The binder, an antibody Fv, covers a patch of strands and neighbouring loops on a Pseudomonas propanediol utilization protein, where glutamates lie among hydrophobic and aromatic side chains.

Target: MSNTILVEVTGNHRSGTAAKSGKPYCMFEAYVHLPNVPYPQKASFYAEMPNQVPSVGTYECDIIADVRDGRLSFDVDPRQGRRVNSAPAAKVS

Starting antibody: VH: QVQLQESGPGLVKPSQTLSLTCSFSGFSINAYYFNYGWIRQPSGKGLEWLAYINYKGETNYNPSLKSRLTISKDTSKNQVSLKITSVTAADTAVYFCARAIGGRIDYWGQGTLVTVSS VL: DIQMTQSTSSLSASVGDRVTITCRASQRIKDGVAWYQQKPGKAVKLLIYYASVLESGVPSRFSGSGSGTDYTLTISSLQQEDFATYFCQQIYTAVATFGQGTKLEIK

This is the structural model for those sequences.
């Protein structure tokens, strides 16, 4: 519970092809509820393809802590989140 | 099916304590990430938020009313309660219970009228 | 506290009209706006949150837009069942505040 945050996927996304690698990418919008921040923060998250974007809805996401090159980082992956709500979920397009 | 049902006294005399209860069905008030609370609407007027209690039991009160408000929950009965002390005619309103996620209210009760009259 | 102002208290329209309802915040709220529909004898219904996200089960004729301090709810082709009172709410802070409401009446 203390190691999770709420992430709300809106259905907005942008896709294209990476200039250097030529690989497809998709960035999708979500609102992240940070501890002790009273309002959600809009953020962008990566998916390889549009069909990997989570459906519109509210997700409980585990906080993944990592240390790389001596820096502590925290990340979430809404694609790994657990859906939370009692209303029918909107279809993912 | 998610349902919220208010229960209250209908009529309360000035200076008394108003007690309201919201019974939830179709989900548990221990479900993560939800806030539960109360909003009121005086006749012909706008909506006024009163209090929320979250799934962890942490409370948040409208600052203008905080000294008179107490919100609590009883998870064994799946209920949320509000008390308002020292009521006056200004407390006459329809009282709604609410479930909130991300700050927005995704389910409202039908509302219960409380009249403060001598 | 953040004040939410709906400058129009009532609005008359006909079935089929495009209707726009405006809400202004007293400071920037970064899309932290929800819109509600209230009808007598019925539970209040959430329509829009985060300024533009349509709640599940809400007809697509409803949409939301705006940024900064100015936000709008639009009904693209008004239906008979859409005559109601509409409220905005800021969800930017822990102290929820609502607009005064806009009553949409049949012309």
């Amino acid at each position: 519970m203390s190691n999770t945050i709420l992430v709300e996927v809106t259905g907005n996304h942008r896709s294209g092809t990476a200039a250097k690698s030529g690989k497809p990418y998709c960035m999708f919008e979500a609102y992240v509820h940070l501890p002790n921040v009273p309002y959600p923060q809009k953020a962008s998250f990566y998916a390889e393809m549009p069909n990997q974007v989570p459906s519109v809805g509210t997700y409980e996401c585990d906080i993944i802590a990592d240390v790389r090159d001596g820096r502590l980082s925290f990340d979430v992956d809404p694609r790994q989140g657990r859906r939370v709500n009692s209303a029918p979920a909107a279809k993912v397009s | 099916q998610v349902q919220l049902q208010e229960s209250g006294p209908g009529l309360v005399k000035p200076s008394q304590t108003l007690s309201l209860t919201c019974s939830f069905s179709g989900f548990s008030i221990n479900a993560y990430y939800f806030n539960y609370g109360w909003i009121r609407q005086p006749s012909g007027k706008g909506l006024e938020w009163l209090a929320y209690i979250n799934y962890k039991g942490e409370t948040n009160y409208n600052p203008s009313l905080k000294s008179r408000l107490t919100i609590s929950k009883d998870t064994s009965k799946n209920q949320v309660s509000l008390k308002i002390t020292s009521v006056t005619a200004a407390d006459t309103a329809v009282y709604f219970c609410a479930r909130a996620i991300g700050g927005r209210i995704d389910y409202w009760g039908q509302g219960t009228l409380v009249t403060v009259s001598s | 506290d953040i004040q939410m102002t709906q400058s129009t208290s009532s609005l008359s329209a006909s079935v089929g009209d495009r209707v726009t309802i405006t809400c202004r915040a007293s400071q920037r709220i970064k899309d932290g706006v929800a819109w509600y529909q209230q009808k007598p004898g019925k539970a209040v219904k959430l329509l829009i949150y985060y300024a533009s996200v349509l709640e599940s089960g809400v007809p697509s004729r409803f949409s939301g837009s705006g940024s900064g301090t100015d936000y709008t709810l639009t009904i693209s082709s008004l239906q008979q069942e859409d005559f109601a009172t509409y409220f905005c709410q800021q969800i930017y802070t822990a102290v929820a505040t609502f607009g005064q409401g806009t009553k949409l009446e049949i012309k």

Numbering is sequential along each chain, and antibody residues are marked heavy or light. Every structure and outcome here comes from computation, with no laboratory measurement behind it. Each step alters the parent sequence, the best design so far.

## Step 1

How does lysine in place of heavy Tyr32, with aspartate in place of light Ser52, compare with the start?

Result: It probably outperforms it by far, and becomes the parent sequence. In CDR-H1, packing against target Met1 gives way to a salt bridge with target Glu60. Light position 52, previously without steady contact, now puts a negative charge near target Glu29. The bridge looks more helpful, but this step cannot divide the credit.

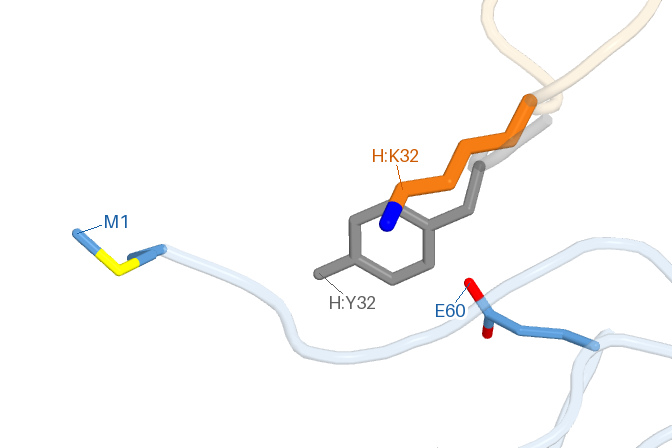
Lysine (orange) in place of heavy Tyr32 (gray), with target Met1 and Glu60 (blue). Dashes in these pictures mark polar contacts in a single prediction; the text goes by what most predictions agree on, which may be fewer bonds.

## Step 2

Should tyrosines in place of light Asp52 and Val53 be a priority?

Result: No, predicted binding falls sharply. The parent's light Val53 rests against target Thr10. Two large rings may crowd this part of CDR-L2, but the variant has no reliable pose to confirm that.

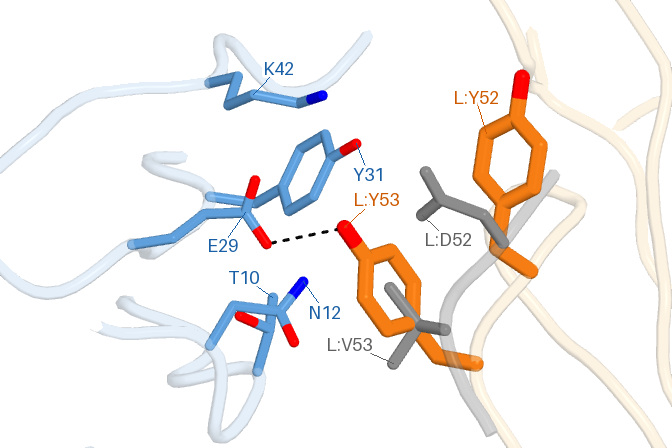
Tyrosines in place of light Asp52 and Val53, with target Thr10, Asn12 and Glu29.

## Step 3

Does lysine in place of heavy Phe34, with phenylalanine in place of light Tyr50, leave binding intact?

Result: No, modelled binding is badly impaired. Heavy position 34 trades packing against target Asn85 for a hydrogen bond to its backbone. Light position 50 keeps most of its packing but loses target Tyr39 and, lacking a hydroxyl, its hydrogen bond to target Glu8. Either replacement could be responsible.

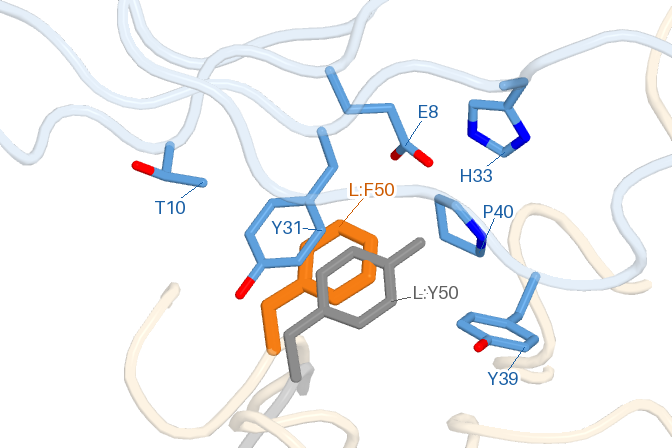
Phenylalanine in place of light Tyr50, with target Glu8, Tyr31, Tyr39 and Pro40.

## Step 4

What does tyrosine in place of heavy Lys32, with isoleucine in place of light Asp31, do to affinity?

Result: It greatly reduces predicted affinity. The salt bridge to target Glu60 disappears, and heavy Tyr32 makes a backbone hydrogen bond to target Asn85. In CDR-L1, isoleucine lies against target Tyr31 and Pro40 but lacks aspartate's hydrogen bonds to target Tyr31 and Tyr39. The pose shifts, perhaps because both chains lose polar anchors.

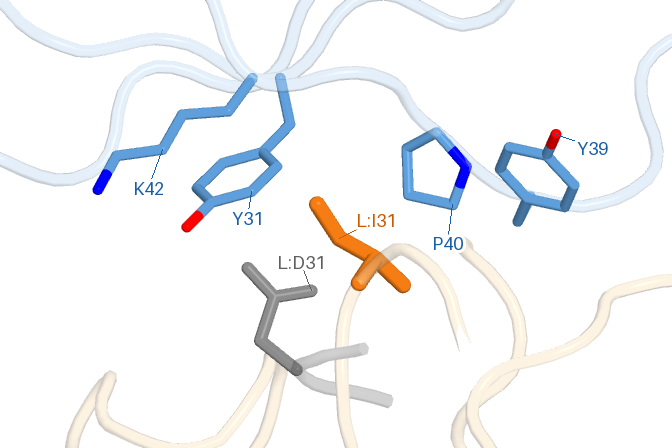
Isoleucine in place of light Asp31, with target Tyr31, Tyr39 and Pro40.

## Step 5

Up, down or flat: where does binding go with alanine in place of heavy Gly102 and asparagine in place of light Gly32?

Result: Down, in the prediction. Glycine at heavy 102 grazes target His33, and alanine adds only a faint touch on target Glu8. Light position 32 exchanges its backbone hydrogen bond to target Tyr39 for packing against target Pro40. Heavy Ile101 and light Tyr50 also lose packing, suggesting a poorer fit.

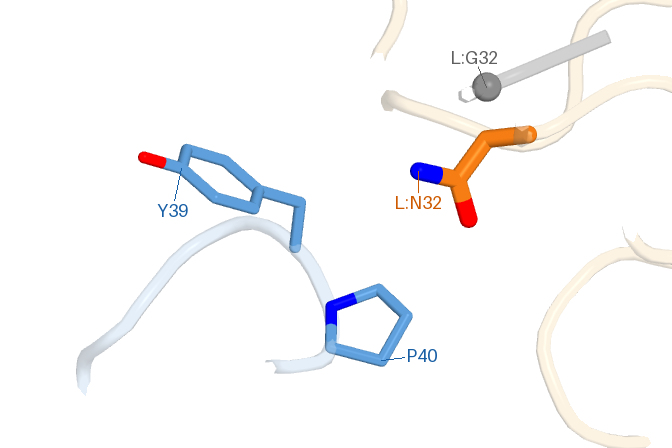
Asparagine in place of light Gly32, with target Tyr39 and Pro40.

## Step 6

Suppose tyrosine goes in place of heavy Arg104. Is that an upgrade?

Result: No, a large predicted downgrade. This CDR-H3 residue's salt bridge with target Glu8 becomes a hydrogen bond from a neutral side chain, suggesting that the positive charge matters.

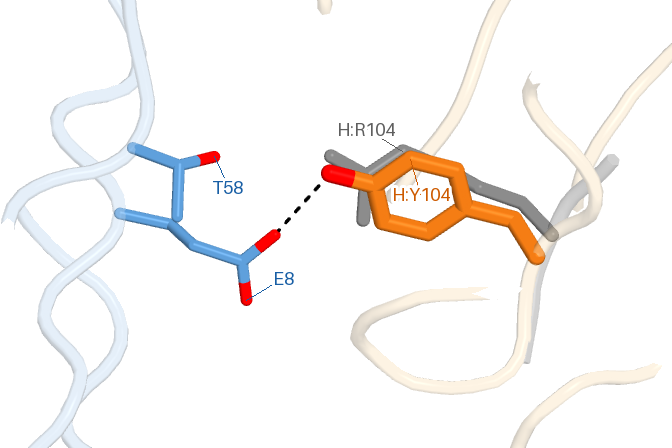
Tyrosine in place of heavy Arg104, with target Glu8 and Thr58.

## Step 7

How does histidine in place of heavy Arg104 compare with the parent sequence?

Result: It probably underperforms by a wide margin. Shorter and mostly uncharged, histidine hardly reaches target Glu8, so the salt bridge is again missing. Light Gly32 and Tyr50 also lose contacts with target Tyr39.

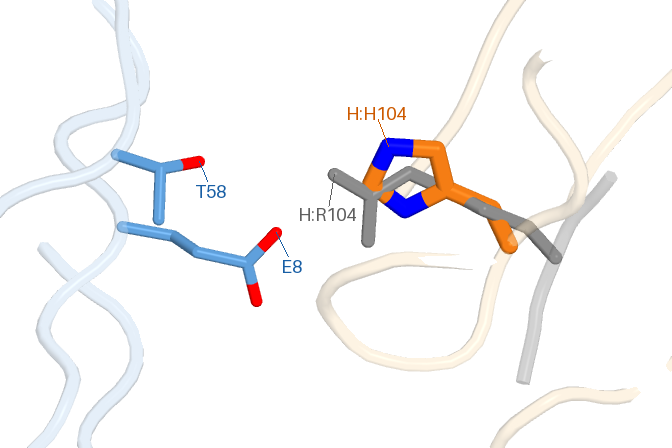
Histidine in place of heavy Arg104, with target Glu8 and Thr58.

## Step 8

Does asparagine in place of heavy Lys32, with leucine in place of light Lys30, deserve priority?

Result: No, computed binding falls steeply. Asparagine gives up the bridge to target Glu60 and finds no lasting partner. Light Lys30 lies against target Tyr39, whereas leucine only brushes target Tyr31. Both losses may contribute.

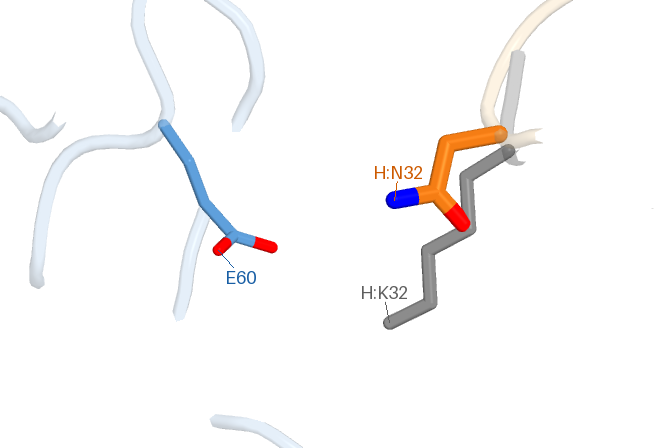
Asparagine in place of heavy Lys32, with target Glu60.

## Step 9

Is binding preserved with tyrosine in place of heavy Arg99 and arginine in place of light Asp31?

Result: No, it is predicted to suffer greatly. In the parent sequence, heavy Arg99 only skims target Asn85, while light Asp31 hydrogen-bonds to target Tyr31 and Tyr39. A long, positive side chain could disrupt those bonds, but without a dependable pose the cause stays open.

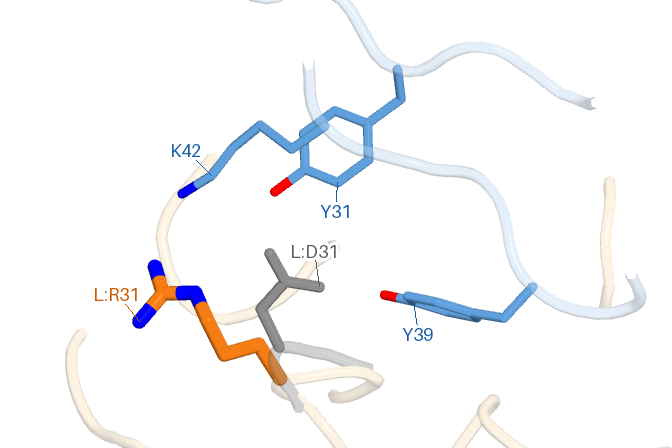
Arginine in place of light Asp31, laid onto the parent's pose, with target Tyr31, Tyr39 and Lys42.

## Step 10

What happens to affinity with tryptophan in place of heavy Arg104 and phenylalanine in place of light Tyr50?

Result: Expected affinity is much reduced. No trustworthy pose emerges, but the replacements remove both the charge and the hydroxyl that hold target Glu8 in the parent sequence, a plausible cause.

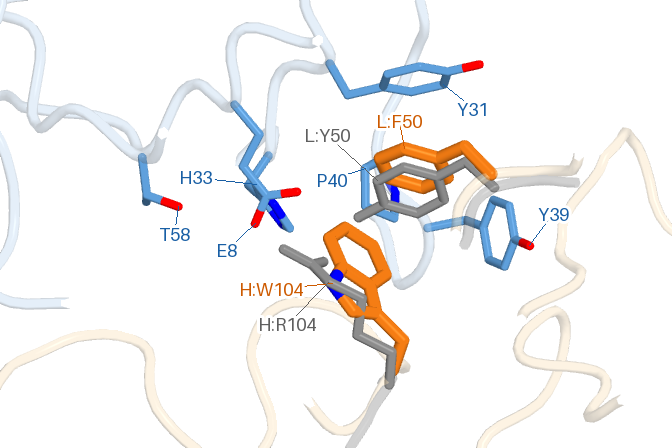
Tryptophan in place of heavy Arg104 and phenylalanine in place of light Tyr50, with target Glu8, Tyr31 and Pro40.

## Step 11

Up, down or flat: how does binding respond to threonine in place of heavy Arg99 and asparagine in place of heavy Ile101?

Result: Far down, as modelled. Threonine loses a marginal contact with target Asn85. Asparagine hydrogen-bonds to that residue but abandons isoleucine's packing against target Leu6 and Thr58. The new bond may be poor compensation for uncovering hydrophobic surface.

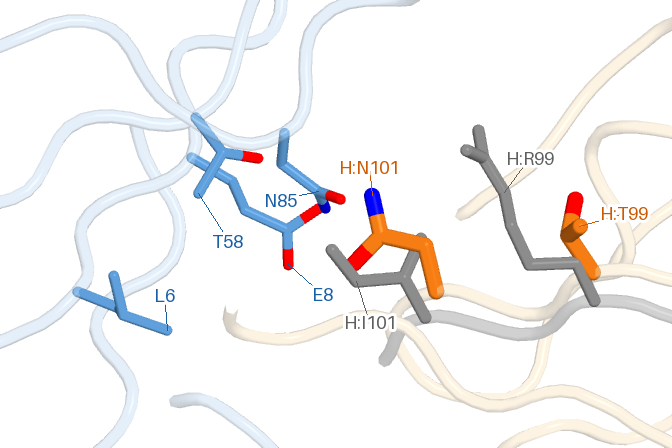
Threonine in place of heavy Arg99 and asparagine in place of heavy Ile101, with target Leu6, Thr58 and Asn85.

## Step 12

Suppose tryptophan goes in place of heavy Tyr33. Is that an upgrade?

Result: Yes, a predicted upgrade, and the new parent sequence. Tyrosine's hydrogen bond to target Glu60 and contact with target Val84 go, but the larger ring spreads across target Thr4, Ile5, Leu6 and Glu60. Heavy Lys32 also gains a hydrogen bond to target Thr4. Broader coverage of the strands probably explains the gain.

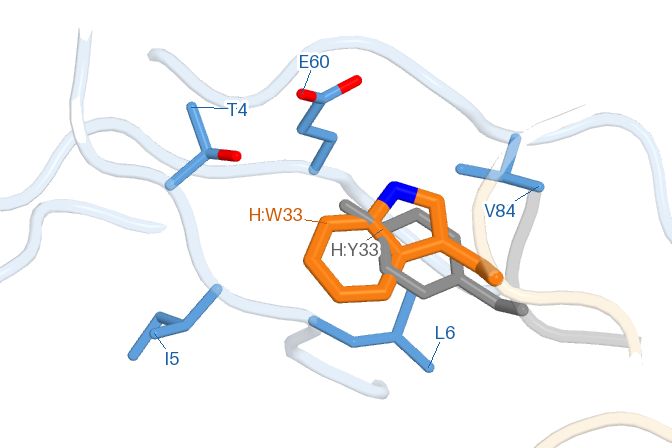
Tryptophan in place of heavy Tyr33, with target Thr4, Ile5, Leu6 and Glu60.

## Step 13

How does asparagine in place of light Asp52, with aspartate in place of light Val53, compare with the parent sequence?

Result: It probably falls far short. Light position 52 loses its faint contact with target Asn12. Position 53 still lies against target Thr10, but now with a charge that may be costly to shield from water. Hydrogen bonds to target Thr58 and Tyr39 disappear elsewhere.

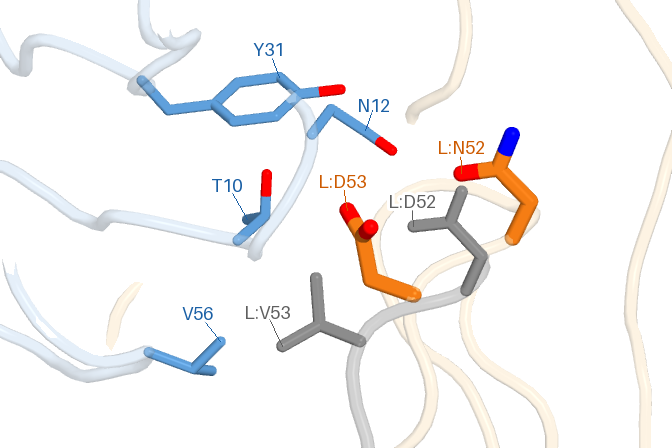
Asparagine in place of light Asp52 and aspartate in place of light Val53, with target Thr10 and Asn12.

## Step 14

Should serine in place of light Asp52 be prioritized?

Result: No, predicted binding falls. Both residues merely graze target Asn12, so local contacts do not explain it. The pose shifts and light Lys30, Gly32 and Tyr50 lose contacts with target Tyr39, so aspartate may help indirectly.

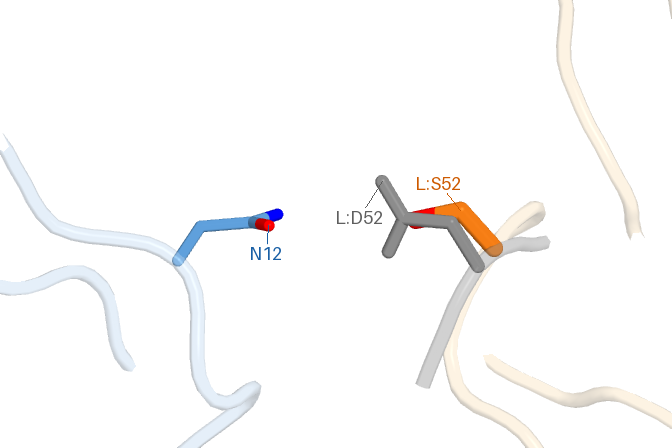
Serine in place of light Asp52, with target Asn12.

## Step 15

Does tyrosine in place of heavy Trp33, with phenylalanine in place of heavy Gly102, leave binding intact?

Result: Yes, and modelled binding improves, making this the parent sequence. Where glycine scarcely reaches the target, phenylalanine covers target Leu6, Glu8, His33 and Thr58. The pose shifts, heavy Ile101 leaves target Leu6, and heavy Tyr33 regains its hydrogen bond to target Glu60. Only heavy Phe102 separates this design from the lower-ranked one of step 1, so the ring earns credit, probably for filling unused space.

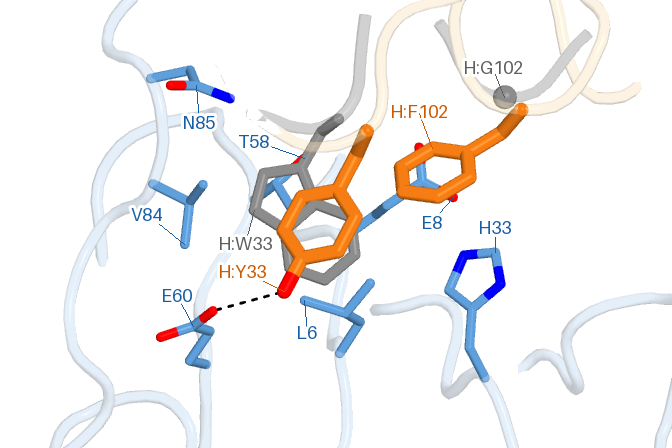
Tyrosine in place of heavy Trp33 and phenylalanine in place of heavy Gly102, the old binder laid onto the new pose, with target Leu6, His33, Thr58 and Glu60.

## Step 16

What does isoleucine in place of heavy Tyr33 do to affinity?

Result: It leaves predicted affinity about the same, and the parent sequence stays. Isoleucine keeps contact with target Val84 and trades target Leu6 for Thr58. Target Glu60 loses both the tyrosine's hydrogen bond and the bridge from heavy Lys32, so these appear dispensable in this setting.

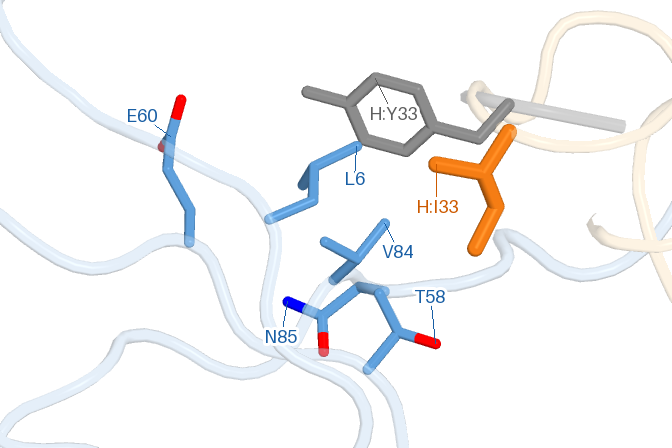
Isoleucine in place of heavy Tyr33, with target Leu6, Thr58, Glu60 and Val84.

## What this target wants

The best design comes from step 15 and is predicted to bind far better than the start, with a confidently modelled interface. It carries lysine in place of heavy Tyr32, phenylalanine in place of heavy Gly102 and aspartate in place of light Ser52.

Final antibody: VH: QVQLQESGPGLVKPSQTLSLTCSFSGFSINAKYFNYGWIRQPSGKGLEWLAYINYKGETNYNPSLKSRLTISKDTSKNQVSLKITSVTAADTAVYFCARAIFGRIDYWGQGTLVTVSS VL: DIQMTQSTSSLSASVGDRVTITCRASQRIKDGVAWYQQKPGKAVKLLIYYADVLESGVPSRFSGSGSGTDYTLTISSLQQEDFATYFCQQIYTAVATFGQGTKLEIK

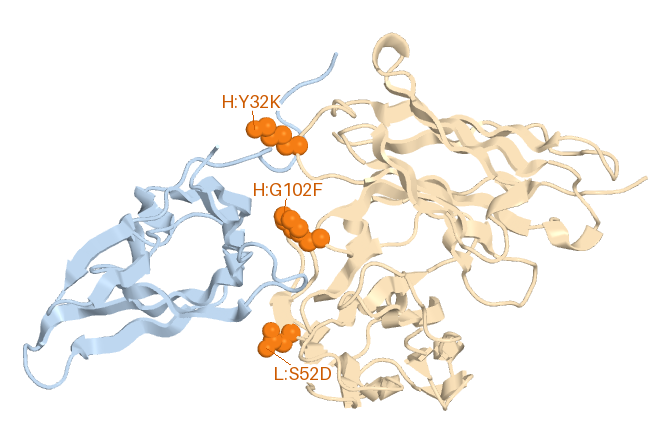
The final complex, with the target pale blue, the binder pale orange and side chains that differ from the start as orange spheres.

On the strands, the predictions favor arginine at heavy 104 to pair with target Glu8, and phenylalanine at heavy 102 over target Leu6, His33 and Thr58. Heavy 33 accepts several large packing residues. Lysine at heavy 32 complements target Glu60, though it is never tested alone and its bridge is not always needed.

On the light chain, they favor aspartate at 52, valine at 53 against target Thr10, and tyrosine at 50 bonded to target Glu8. Light Lys30, Asp31 and Gly32 hold target Tyr39. Apart from position 52, these preferences rest on paired replacements.

The predictions disfavor removing the charge at heavy 104. They also disfavor the combinations that strip hydrogen bonds from light 31, 32 or 50, put bulk or negative charge at light 53, or make heavy 101 polar.